Side-chain replacements in a nanobody against ketol-acid reductoisomerase

The binder covers a largely helical surface on the C-terminal knotted domain of ketol-acid reductoisomerase from Serratia proteamaculans, where methionines and a tryptophan lie beside acidic residues. All structures and binding changes described here are computed, and none has been measured.

The target sequence is SFVAEVKSDLMGEQTILCGMLQAGSLLCFDKLVAEGTDPAYAEKLIQFGWETITEALKQGGITLMMDRLSNPAKLRAYALSEQLKGIMAPLFQKHMDDIISGAFSGGMMADWAEDDVKLLNWREETGKSAFENAPQ

The binder, a 117-residue nanobody, starts as QVQLQESGGGLVQAGGSLRLSCAASGSISSGFGVGWYRQAPGKQRELVAVIEQRLTFYADSVKGRFTISRDNAKNTVYLQMDSLRPEDTAVYYCNARNVSDFGKHYWGQGTQVTVSS

The predicted pose of the binder on its target:
Amino acid sequence: SFVAEVKSDLMGEQTILCGMLQAGSLLCFDKLVAEGTDPAYAEKLIQFGWETITEALKQGGITLMMDRLSNPAKLRAYALSEQLKGIMAPLFQKHMDDIISGAFSGGMMADWAEDDVKLLNWREETGKSAFENAPQ
Amino acid sequence: QVQLQESGGGLVQAGGSLRLSCAASGSISSGFGVGWYRQAPGKQRELVAVIEQRLTFYADSVKGRFTISRDNAKNTVYLQMDSLRPEDTAVYYCNARNVSDFGKHYWGQGTQVTVSS
């Protein structure tokens, strides 16, 4: 019903946000290591970076979060944000469309019927990633 | 080991209602997803509804007629079936699983639902 659809929309947005956190962590890690950063250190930078950034965002919004950066870094982050909005907007729209059409629910039901094969594959692949296995 | 017990099946006229129950015993937790399947004679078993945490999902053939719900205090999942049709006639099975428990699935014995025209 309508209430169930509203809850599904909110859940869908958190799925997208969690997807972004996964992608950002893995891409940043891979780039840092490719440029010579020690893998254990790269993992720590990313983990603590997300903690620090999200706490600042919670406490005072985007402006407080950005106040942690030098002015040149703020300007670069603005430019990157504009590029990311262009990339992400159609992904958010597609996810909303899938929720409304039932494709999102259909995908979940299909994976359940196949004994969670996609979910378990994701868990296995992510668990094997260099990010998850950086030496401490 | 978790044991699942279905109940609530029976004979009902088309347009009628039934509520199926899947009571769990053992170590099932709120982290388990629970699905209802059905199997009609000569047909493949099909997934009908799933509840995982507070999210519910339905096959197109039952949307708007069936409602899955969970009572954590009673460790029981329900399937409310309204506006029943003869094609809903099947043995209904509940299935519980937790993805973090790597492929452990628990099945009930099934309960017969027969919808007469």

Residues are numbered sequentially along each chain, without an antibody numbering scheme. Each design is built on and compared with the parent sequence, meaning the best binder found up to that point.

The binder bearing Leu55 to Val is predicted to engage the target less tightly than the parent sequence does. Leu55, in CDR2, rests against target Met11, and the shorter, branched valine may not reach it. The variant has no reliable modelled position on the target, so this remains an inference.

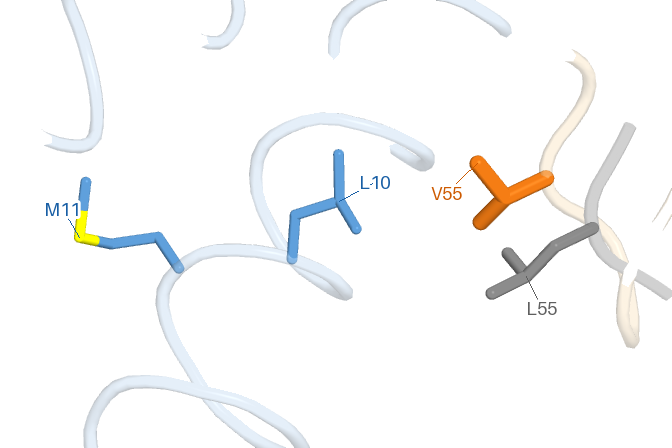
Leu55 to Val near target Leu10 and Met11, with the old side chain gray, the new one orange and target residues blue. Throughout, dashed lines are the polar contacts of just the one model drawn; the discussion ignores those that don't recur across predictions.

The variant carrying Arg97 to Tyr and Val99 to Gln, both in CDR3, forms a weaker predicted complex than the parent sequence. Arg97 lies against target Trp112 and forms a salt bridge with target Asp116, while Val99 has no consistent contact. The new contacts are unresolved, but tyrosine cannot supply the charge for that bridge.

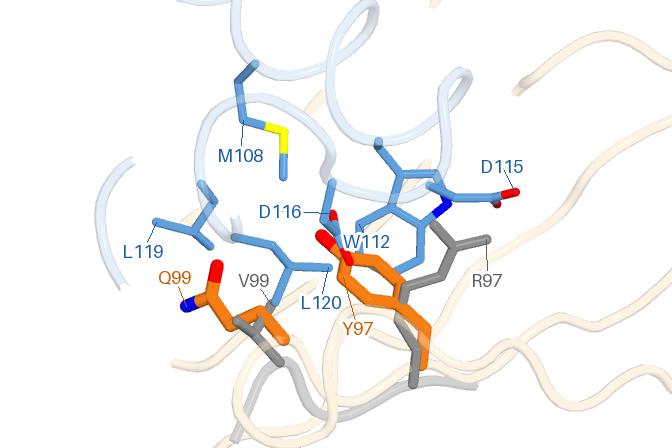
Arg97 to Tyr and Val99 to Gln, overlaid on the parent pose near target Trp112, Asp116 and Leu119.

Val50 to Leu with Glu52 to Met, in CDR2, probably produces looser binding in the model. Val50 sits against target Met109 and Trp112, and Glu52 only grazes target Met108. Leucine may crowd an already filled space, although the variant's placement is uncertain and the two effects cannot be separated.

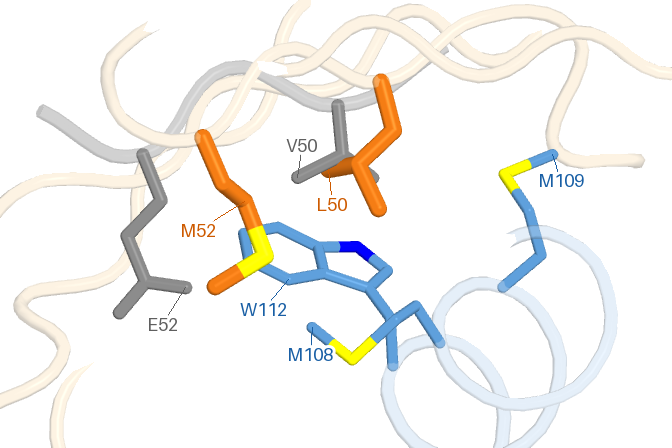
Val50 to Leu and Glu52 to Met beside target Met108, Met109 and Trp112.

With Gly33 to Arg in CDR1, the binder is expected to hold the target less tightly than the parent sequence does. Gly33 lies at the edge of target Trp112. No dependable pose emerges for the variant, which may mean there is little room for a side chain here.

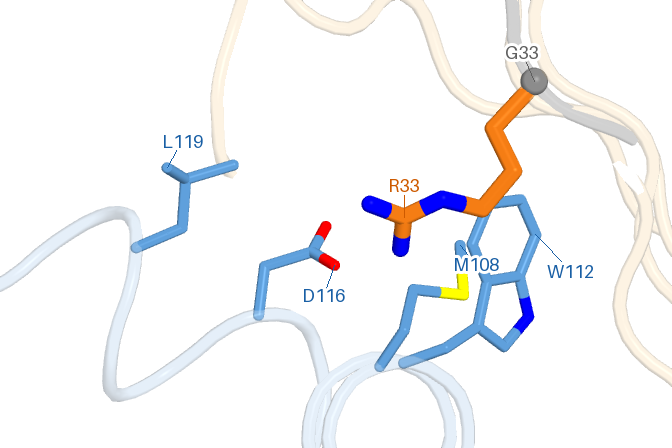
Gly33 to Arg, overlaid on the parent pose near target Met108, Trp112 and Asp116.

The complex with Gly33 to Ile and Ala59 to Gly is computed to be weaker than that of the parent sequence. Gly33 brushes target Trp112, and Ala59, in CDR2, brushes target Met109. The new arrangement is unclear, and either added bulk at position 33 or a more flexible backbone at position 59 could be responsible.

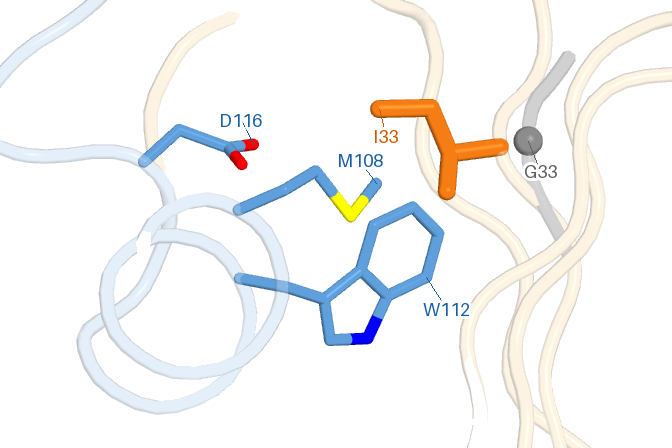
Gly33 to Ile, overlaid on the parent pose near target Met108, Trp112 and Asp116.

Val34 to Thr in CDR1, together with Asn95 to His in CDR3, gives looser predicted binding. Both original residues make only marginal contact with target Trp112, and the variant cannot be placed with confidence. The contacts do not explain this result.

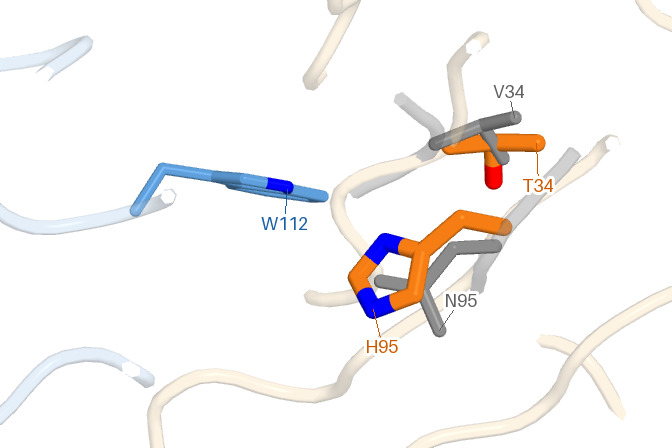
Val34 to Thr and Asn95 to His, overlaid on the parent pose near target Trp112.

The binder bearing Phe57 to Asn and Arg97 to Glu is modelled to engage the target less tightly than the parent sequence does. Phe57, in CDR2, covers target Ser105, Met108 and Met109. The variant's contacts are undetermined, but glutamate puts a negative charge where Arg97 pairs with target Asp116. Repulsion is a plausible cause, and the effect of Asn57 alone is unknown.

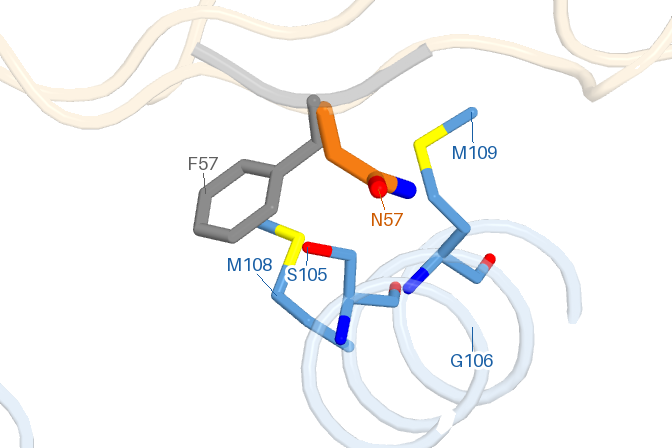
Phe57 to Asn, overlaid on the parent pose near target Ser105, Gly106, Met108 and Met109.

The variant with Arg97 to Lys and Phe102 to Gly, both in CDR3, forms a tighter predicted complex than the parent sequence. Lys97 keeps the contact with target Trp112 and the salt bridge to target Asp116, and adds a bridge to target Asp115 and a hydrogen bond to the Trp112 backbone. Gly102 gives up the contact of Phe102 with target Arg123. Glycine may let the loop settle differently, but neither replacement can be credited alone. Both carry forward, and in this new parent sequence Val99 rests on target Asp116, Leu119 and Leu120.

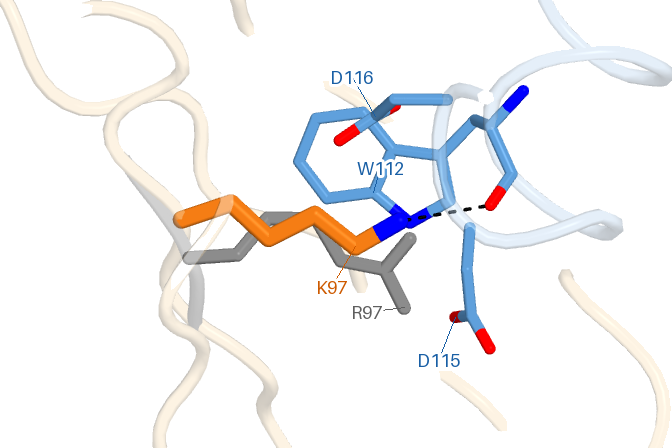
Arg97 to Lys beside target Trp112, Asp115 and Asp116.

Val50 to Thr with Val99 to Ile produces much looser computed binding than the parent sequence. Threonine brings a hydroxyl to the nonpolar contact with target Met109 and Trp112, while isoleucine adds bulk near target Leu119 and Leu120. Either could disturb the fit, and the variant has no trustworthy pose to decide between them.

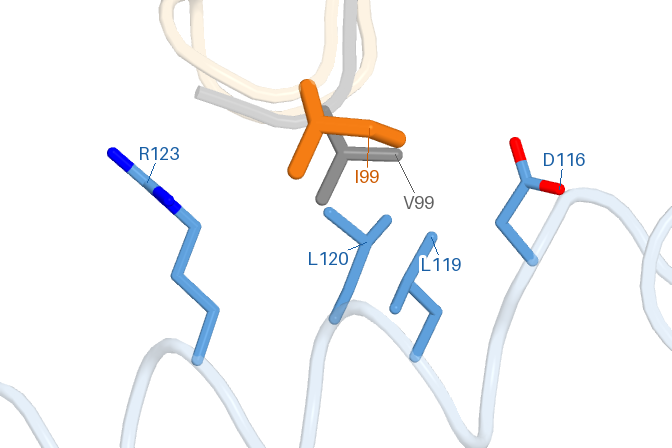
Val99 to Ile beside target Asp116, Leu119, Leu120 and Arg123.

The binder bearing Leu55 to Thr and Val99 to Leu is predicted to engage the target less tightly than the parent sequence does. Its contacts cannot be established. Like valine earlier, threonine shortens the side chain that reaches target Met11, and leucine may fit less well than Val99 against target Asp116, Leu119 and Leu120.

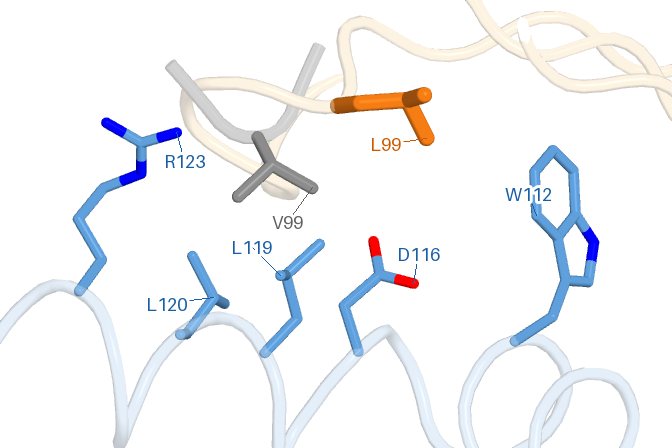
Val99 to Leu beside target Asp116, Leu119 and Leu120.

The Gly33 to Ala variant forms a far weaker modelled complex than the parent sequence. One added methyl group near target Trp112 leaves the binder without a well-defined pose. With the arginine and isoleucine results, this suggests that the position needs either the small size or the backbone freedom of glycine.

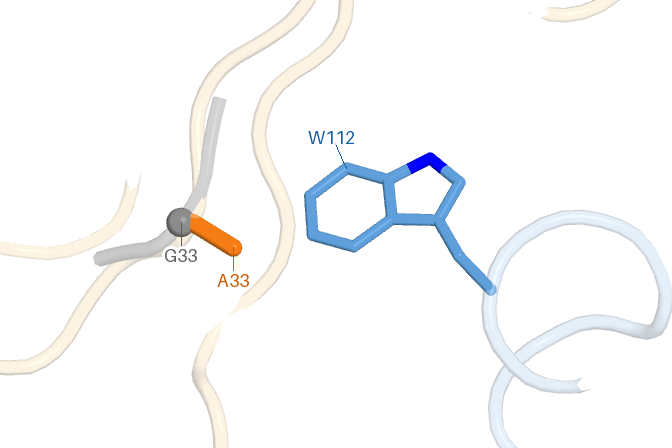
Gly33 to Ala, overlaid on the parent pose near target Trp112.

Val34 to Met gives much looser predicted binding. Val34 scarcely meets target Trp112 and the variant's placement is uncertain, so contacts offer no explanation. The valine may instead support the structure of the nanobody around CDR1.

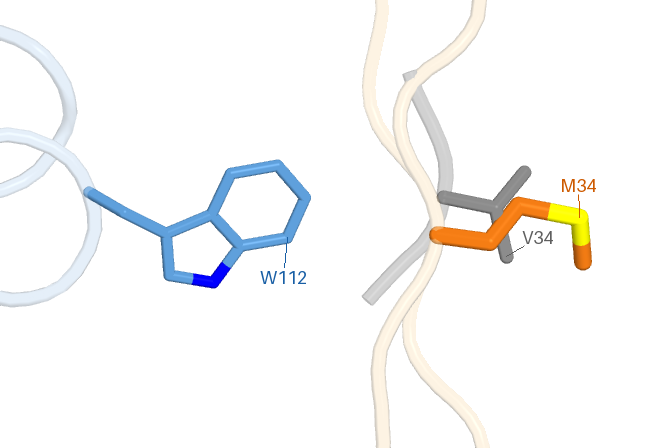
Val34 to Met near target Trp112.

With Val50 to Met and Lys97 to Tyr, the binder is expected to hold the target far less tightly than the parent sequence does. The new contacts are unresolved. Tyrosine cannot keep the salt bridges to target Asp115 and Asp116, and methionine may fit poorly where Val50 meets target Met109 and Trp112.

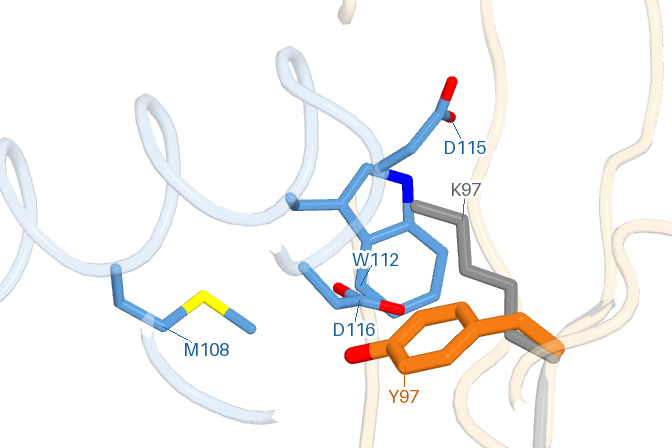
Lys97 to Tyr, overlaid on the parent pose near target Trp112, Asp115 and Asp116.

The complex with the Phe57 to Asp variant is computed to be tighter than that of the parent sequence. Asp57 loses the ring's contact with target Met108 but still touches target Ser105 and Met109, and it forms hydrogen bonds to Ser105 and the backbone of target Gly106. A short carboxylate plausibly suits these exposed donors near the start of a helix. Binder Glu52 now rests on target Met108 and binder Leu55 on target Phe104 and Ser105, while binder Val99 leaves target Asp116. Asp57 joins the parent sequence.

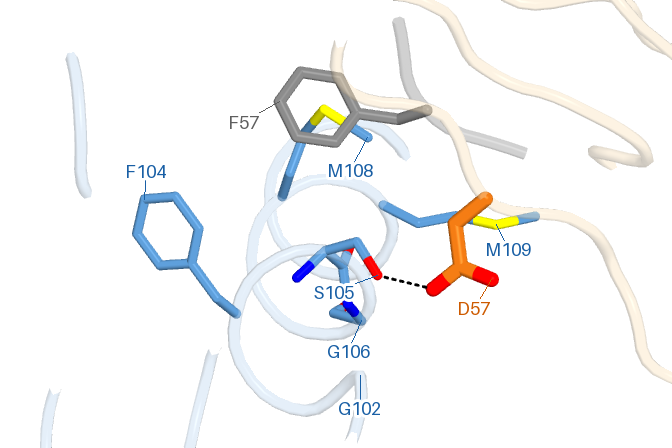
Phe57 to Asp beside target Ser105, Gly106, Met108 and Met109.

Phe32 to Tyr in CDR1, with Lys97 to Arg, produces tighter predicted binding. In the current parent sequence, Lys97 only touches target Trp112 and bridges to target Asp116. Arg97 bridges to both target Asp115 and Asp116 and hydrogen-bonds to the Trp112 backbone, and binder Val99 regains its contact with Asp116. Neither residue at position 32 makes a lasting target contact. The contacts therefore point to arginine, although an indirect effect of Tyr32 cannot be excluded. Both replacements carry forward.

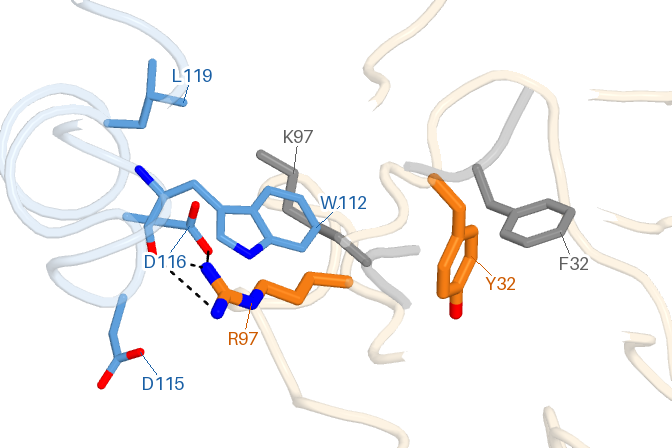
Lys97 to Arg and Phe32 to Tyr, shown with target Trp112, Asp115, Asp116 and Leu119.

The binder bearing Asn95 to Ser is modelled to engage the target less tightly than the parent sequence does. Both side chains only skim target Trp112. Binder Val99 trades its contact with target Asp116 for one with target Arg123, and binder Glu52 no longer lies near the like charge of Asp116. Asparagine may help position CDR3, but the direct contacts do not account for the loss.

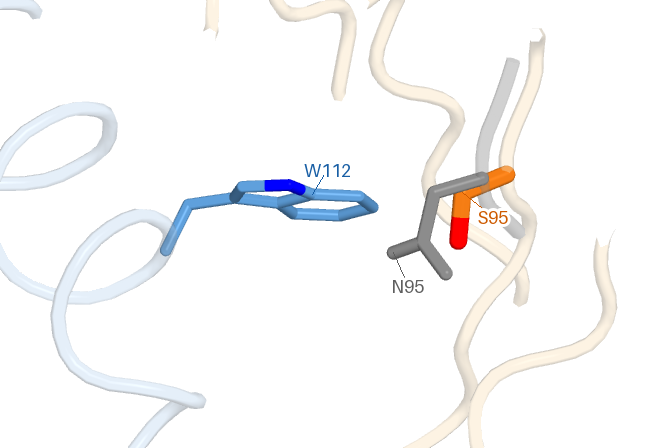
Asn95 to Ser near target Trp112.

The best design overall differs from the start by Phe32 to Tyr, Phe57 to Asp and Phe102 to Gly, with arginine restored at position 97. It is predicted to bind far more tightly than the starting binder, and its modelled interface is of moderate confidence.

Its sequence is QVQLQESGGGLVQAGGSLRLSCAASGSISSGYGVGWYRQAPGKQRELVAVIEQRLTDYADSVKGRFTISRDNAKNTVYLQMDSLRPEDTAVYYCNARNVSDGGKHYWGQGTQVTVSS

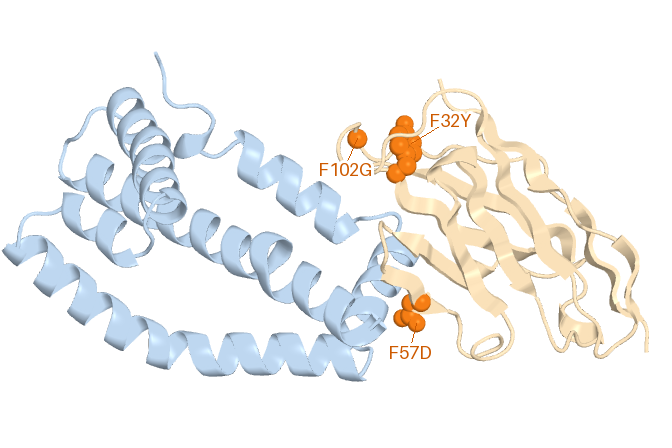
The final complex, with the target pale blue, the binder pale orange and the side chains that differ from the start as orange spheres.

The predictions favor a binder that surrounds target Met108, Met109 and Trp112 with nonpolar side chains and meets the neighboring polar groups with suitable partners. Binder Leu47 and Val50 supply much of that nonpolar contact, and framework Tyr37 hydrogen-bonds to Trp112. Binder position 97 favors a long, positively charged side chain, arginine or lysine, for target Asp115 and Asp116. Position 57 favors aspartate over phenylalanine beside target Ser105 and Gly106. At the edges, binder Leu55 covers target Phe104 and Ser105, binder Val99 meets target Asp116 and Leu119, and binder Arg54 pairs with target Asp9.

The predictions disfavor any side chain tried in place of binder Gly33, shortening Leu55, and replacing Val34 or Asn95, even though three of these four residues hardly contact the target. Designs that remove the positive charge at position 97 or alter Val50 or Val99 also fare worse, although those replacements are tested only in pairs and their individual costs remain uncertain.